# Redesigning a nanobody against a Rap1a domain protein

The target was a Rap1a immunity protein domain-containing protein from Hyphomicrobiales, possibly just one domain of it: MLRCLAIAFTIAVAGPARAETVKIVGLGASTCDRFNKEIVGSPLIERDYFAWAQGFMSGALMRAPPGVDEGLDLSPPSVPLESQADFLRSFCAEKPDQDYMDAARALYHRLRGPKT

The starting nanobody, numbered sequentially along its chain: EVQLVESGGGLVQPGGSLTLSCAASGFTFSASVMAWYRQAPGKKRELVAAISAPSITDYMDSVKGRFTISRDNAKNSVYLQMNSLRAEDTAVYYCARYDGVFEGKISWGQGTLVTVSS

All structures and binding effects here were predicted by computer, and none was measured in an experiment.

1. The first design swapped Pro54Leu in the binder's CDR2 loop, where proline rested against target Asn36 and Ala93. Predicted binding was much weaker than for the starting nanobody. No reliable binding pose emerged, perhaps because the loop needed proline's rigid ring to hold its shape.

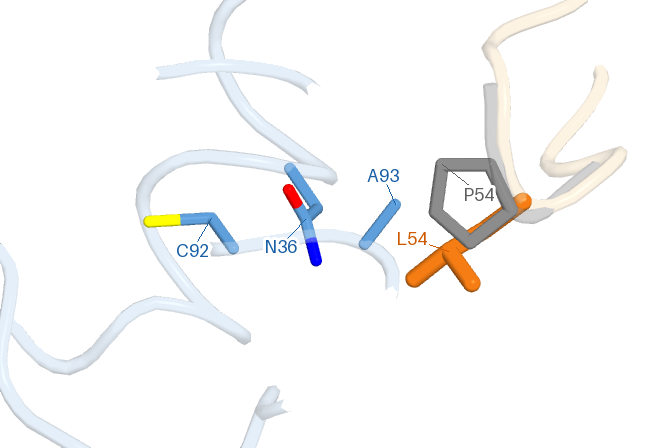
Pro54Leu near target Asn36, Cys92 and Ala93, with the old side chain gray, the new one orange and target residues blue. Throughout, dashed lines are the polar contacts of just the one model drawn; the text counts only contacts that most of the models share.

2. Arg97Asn replaced a CDR3 arginine that formed a salt bridge with target Glu82. Computed binding went down. Asparagine found no steady partner, probably being too short and lacking the positive charge, and a new contact between binder Ala50 and target Val40 did not compensate.

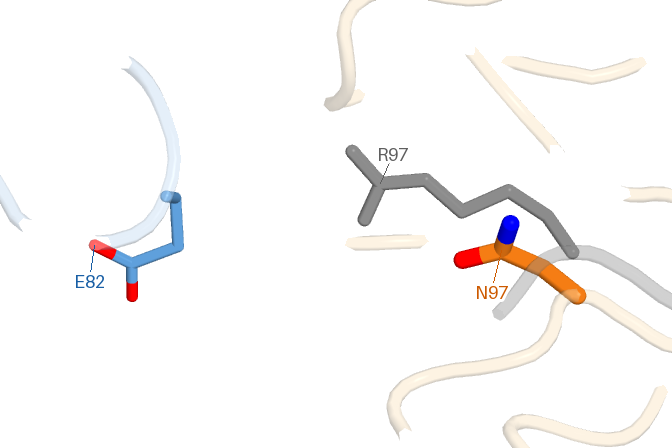
Arg97Asn beside target Glu82.

3. Pro54Thr put a small polar residue in place of the proline touching target Asn36 and Ala93. The modelled interaction got far weaker, and the binder could not be placed with confidence. With leucine and threonine faring alike, losing proline itself seemed the likely problem.

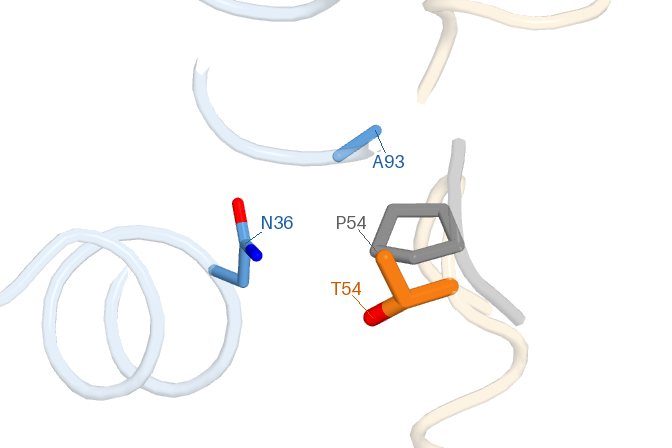
Pro54Thr with target Asn36 and Ala93.

4. Tyr98Leu and Val101Thr came together in CDR3, where tyrosine touched target Pro43 and valine touched target Arg47 and Phe50. Predicted binding was stronger, making this the best design so far and the base for further swaps. Leu98 kept Pro43 and gained a backbone hydrogen bond to target Arg89, while Thr101 lay against target Phe50 and Leu81. Binder Val33 shifted from target Ile39 to Arg89, and binder Ala50 and Ser52 met target Val40. The interface may have settled more snugly, though neither swap could be credited alone.

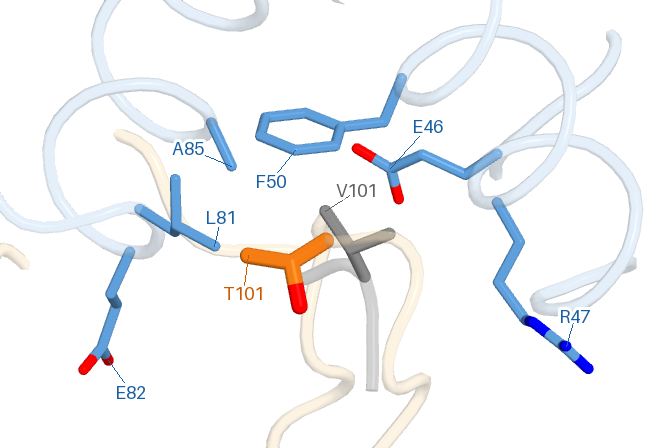
Val101Thr among target Arg47, Phe50, Leu81 and Glu82.

5. Gly100Asn added a side chain to a CDR3 glycine that only grazed target Glu46, Phe50, Ala85 and Arg89. Computed binding dropped sharply. Asn100 contacted target Pro43, while binder Val33 and Leu98 lost their hold on target Arg89. The larger residue probably could not fit without displacing its neighbours.

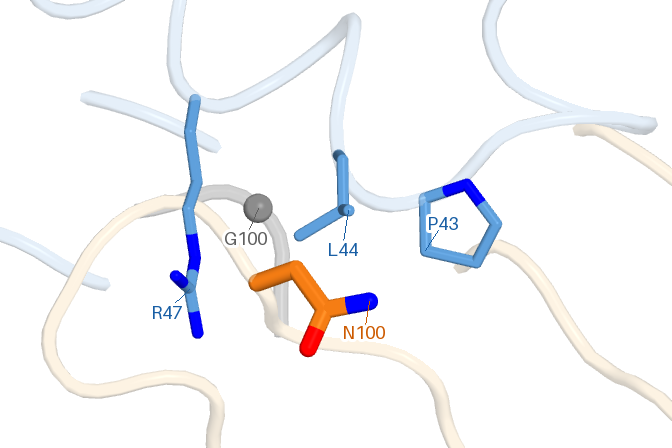
Gly100Asn near target Pro43, Leu44 and Arg47, with the old binder laid onto the new pose.

6. In CDR1, Ala31Tyr and Val33Lys changed residues touching target Asp86 and Arg89, respectively. The pair was predicted to diminish binding. Tyr31 reached target Ser90, and Lys33 made a salt bridge with target Glu46 and hydrogen bonds to the target backbone at Ile39 and Ser42. However, binder Pro54 left target Asn36 and Ala93, which may have outweighed those gains.

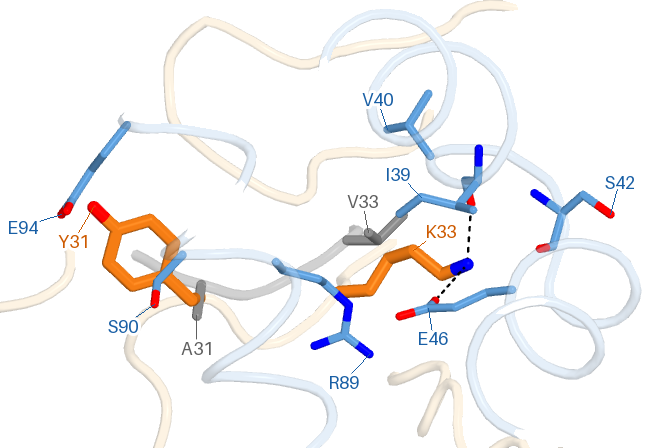
Val33Lys and Ala31Tyr with target Ile39, Ser42, Glu46, Arg89 and Ser90.

7. Asp58Ala trimmed a CDR2 residue lying against target Val40 and Gly41, while Gly104Ile enlarged a CDR3 residue that brushed target Arg47. Predicted binding was far weaker. With no dependable pose, contacts could not explain why, although a branched side chain can strain a loop where glycine once sat.

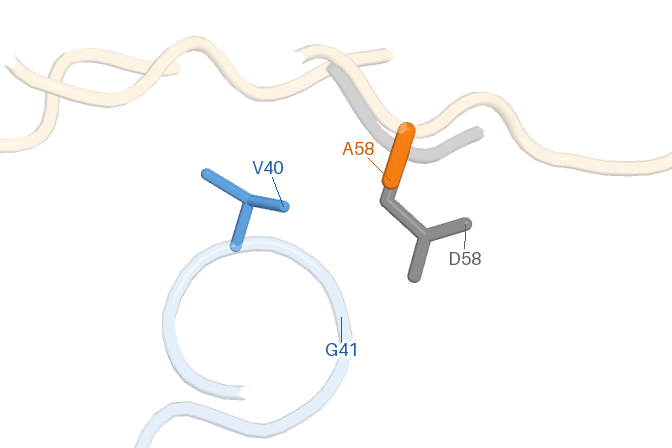
Asp58Ala beside target Val40 and Gly41.

8. Asp99Ile and Gly100Ala altered CDR3 neighbours that both skimmed target Arg89, the glycine also lying near Glu46, Phe50 and Ala85. The modelled interaction weakened greatly, even though Ile99 met target Glu82 and Ala100 met target Glu46. A preference for glycine at position 100 would fit, but either swap could have been responsible.

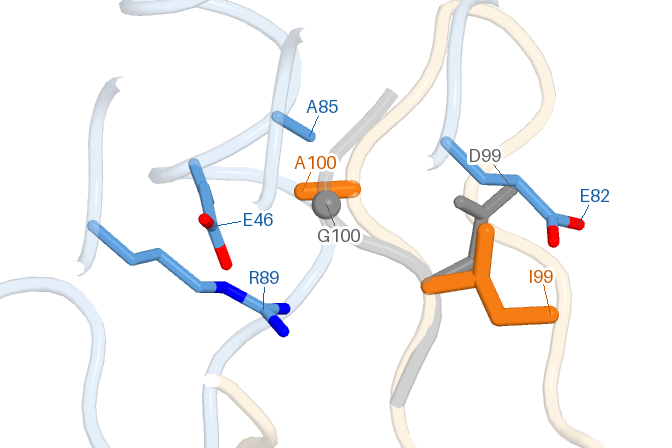
Gly100Ala and Asp99Ile with target Glu46, Glu82, Ala85 and Arg89.

9. Ser32Tyr changed a CDR1 serine in faint contact with target Arg89, and Ile56Ala shortened a CDR2 isoleucine resting on target Asn36 and Lys37. Computed binding fell steeply, leaving no trustworthy pose. Lost isoleucine packing and crowding by tyrosine were both plausible causes.

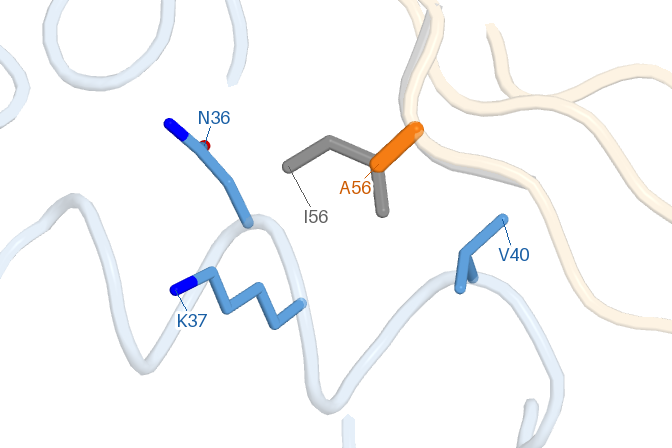
Ile56Ala near target Asn36, Lys37 and Val40, with the variant laid onto the earlier pose.

10. Thr101Gln lengthened the CDR3 residue sitting against target Phe50 and Leu81. Predicted binding was weaker. Glutamine kept Phe50 but traded Leu81 for target Glu46, and binder Val33 and Leu98 lost their links to target Arg89. This spot appeared to suit compact threonine better than a long, flexible amide.

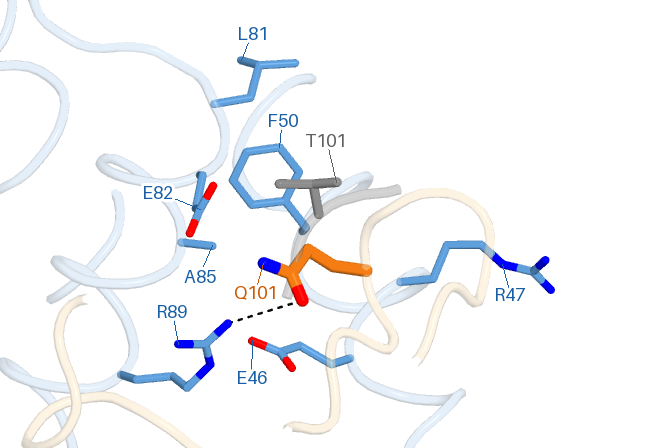
Thr101Gln among target Glu46, Phe50, Leu81 and Arg89.

11. Ser52Thr changed a CDR2 serine touching target Val40, and Glu103Trp replaced a CDR3 glutamate with no lasting target contact. Together they were predicted to diminish binding greatly. Thr52 retained Val40, Trp103 only brushed target Arg47 and Leu81, and binder Pro54 lost target Asn36. These modest changes did not explain so large a loss.

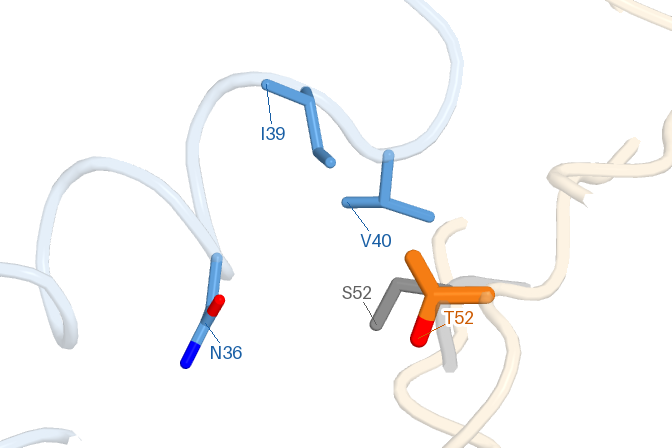
Ser52Thr with target Asn36, Ile39 and Val40.

12. Val33Glu placed an acid where the CDR1 valine leaned on target Arg89. The modelled interaction became much weaker, with no convincing pose. Repulsion from nearby target Glu46, or the cost of burying a charge, may have outweighed any attraction to the arginine.

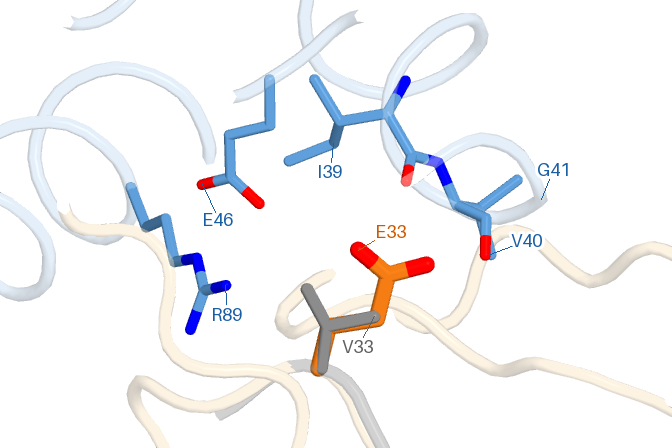
Val33Glu near target Ile39, Val40, Glu46 and Arg89, with the variant laid onto the earlier pose.

13. Val33Thr changed the same valine beside target Arg89, along with Ala53Tyr at a CDR2 position lacking steady target contact. Computed binding went down a long way, and the pose was uncertain. Added polarity at position 33 or bulk next to binder Pro54 could have been the cause.

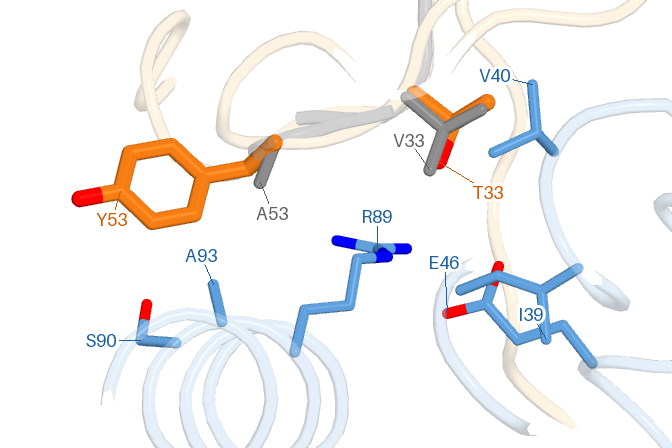
Val33Thr and Ala53Tyr with target Ile39, Val40, Arg89 and Ala93.

14. Ala31Ser changed the alanine against target Asp86, while Thr101Val restored the original residue at the position touching target Phe50 and Leu81. Predicted binding was much weaker. Ser31 hydrogen-bonded to Asp86, but Val101 traded Leu81 for target Glu46, and binder Val33 and Leu98 let go of target Arg89. The resemblance to Thr101Gln suggested that threonine's hydroxyl mattered, though the serine swap could also have contributed.

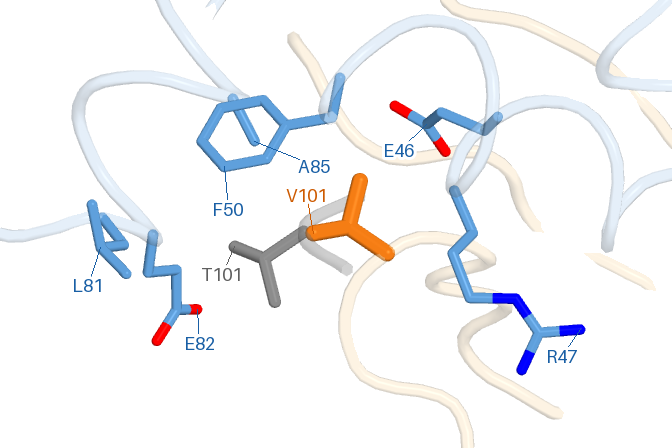
Thr101Val among target Glu46, Phe50 and Leu81.

15. Pro54Ile and Thr101Leu put larger hydrophobic residues where proline met target Asn36 and Ala93 and threonine met target Phe50 and Leu81. Computed binding plunged. As with the other Pro54 swaps, no reliable pose appeared, so losing proline may have been enough.

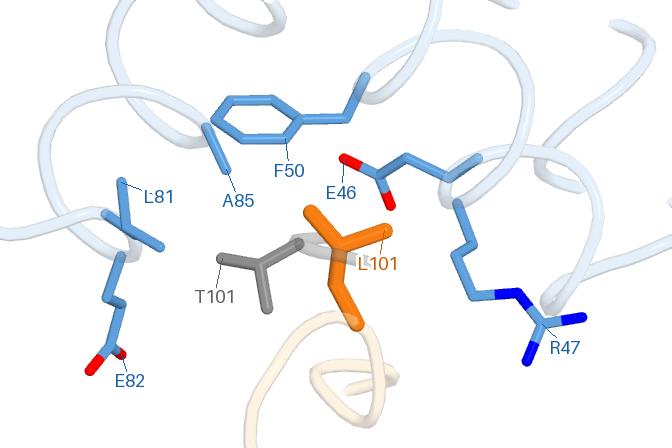
Thr101Leu among target Glu46, Phe50 and Leu81.

16. Ala50Gly removed a CDR2 methyl group touching target Val40, and Gly100Pro replaced the glycine grazing target Glu46, Phe50, Ala85 and Arg89. The modelled interaction got weaker. Pro100 pressed against Glu46 and Ala85, but Gly50 hardly reached Val40, and binder Ser52 lost it too. Thinner packing there or a stiffer CDR3 might have been to blame.

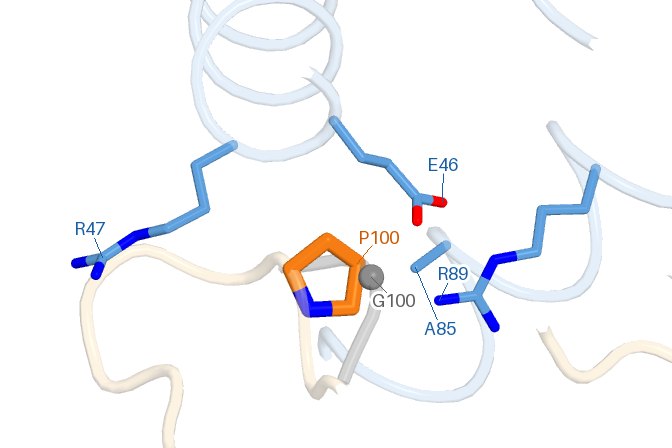
Gly100Pro with target Glu46, Arg47, Ala85 and Arg89.

17. Asp58Ala, this time alone, shortened the aspartate against target Val40 and Gly41. It was predicted to boost binding and was carried forward in the best design so far. Ala58 kept Val40, and binder Val33 added target Ile39. A methyl group probably suited this nonpolar patch better than a charge did. The result also pointed to Gly104Ile as the liability in design 7.

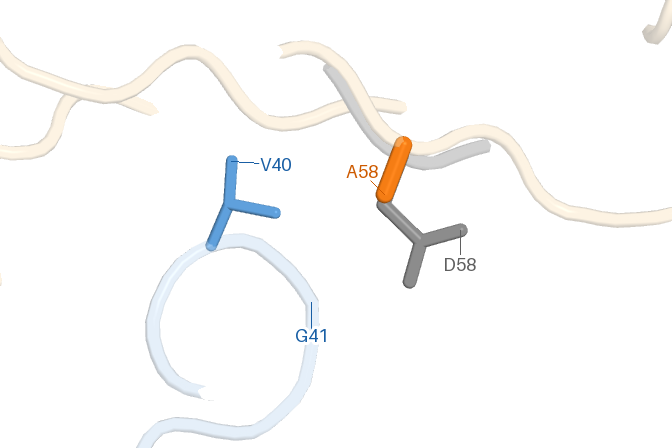
Asp58Ala beside target Val40 and Gly41.

18. Val33Met lengthened the valine touching target Ile39 and Arg89, while Leu98Tyr restored tyrosine where leucine touched target Pro43 and made a backbone hydrogen bond to Arg89. Computed binding went up, and both swaps were kept. Met33 lay against target Ile39 and Val40, Tyr98 preserved leucine's contacts and added target Gly41, and binder Ile56 moved from target Lys37 to Val40. Fuller coverage of this target loop probably helped, though the two swaps' shares were unknown.

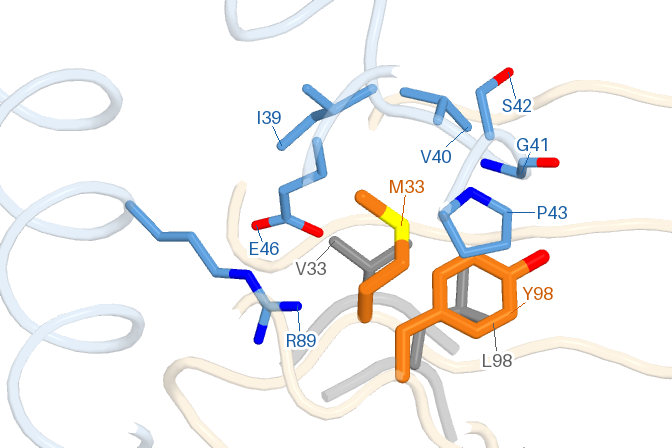
Val33Met and Leu98Tyr with target Ile39, Val40, Gly41, Pro43 and Arg89.

Design 18 was the best overall, with a confidently modelled interface and far stronger predicted binding than the start. It differed from the starting nanobody by Val33Met, Asp58Ala and Val101Thr.

Its sequence: EVQLVESGGGLVQPGGSLTLSCAASGFTFSASMMAWYRQAPGKKRELVAAISAPSITAYMDSVKGRFTISRDNAKNSVYLQMNSLRAEDTAVYYCARYDGTFEGKISWGQGTLVTVSS

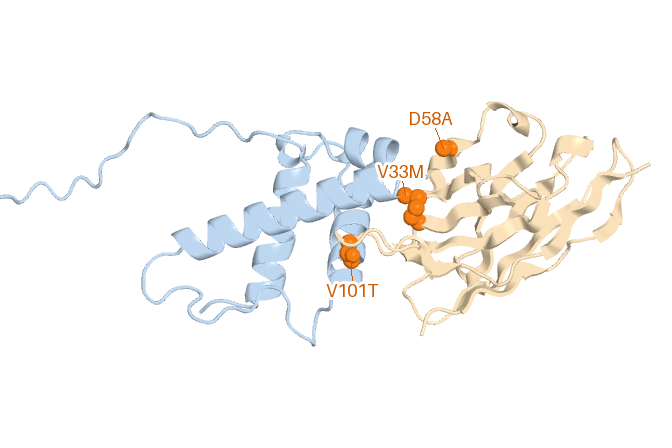
The final complex, with the target pale blue, the binder pale orange and the side chains that differ from the start as orange spheres.

The predictions favored a largely nonpolar cover over the target stretch from Ile39 to Pro43. Binder Met33, Ala50, Ile56 and Ala58 surrounded target Val40, while Tyr98 and framework Leu47 met target Gly41. At a second patch, they favored compact threonine at binder position 101, which joined aromatic Phe102 against target Phe50 and Leu81. They also favored rigid proline at 54 and positively charged arginine at 97, opposite target Glu82. Backbone hydrogen bonds from binder Ala31 and Tyr98 to target Arg89 rounded out the interface.

The clearest things to avoid were replacing binder Pro54, losing the Arg97 salt bridge, putting an acid at 33 or 58, and adding bulk at Gly104. Every design that replaced Gly100 or Thr101 also had weaker predicted binding. New hydrogen bonds and salt bridges were not enough when existing contacts were lost along the way.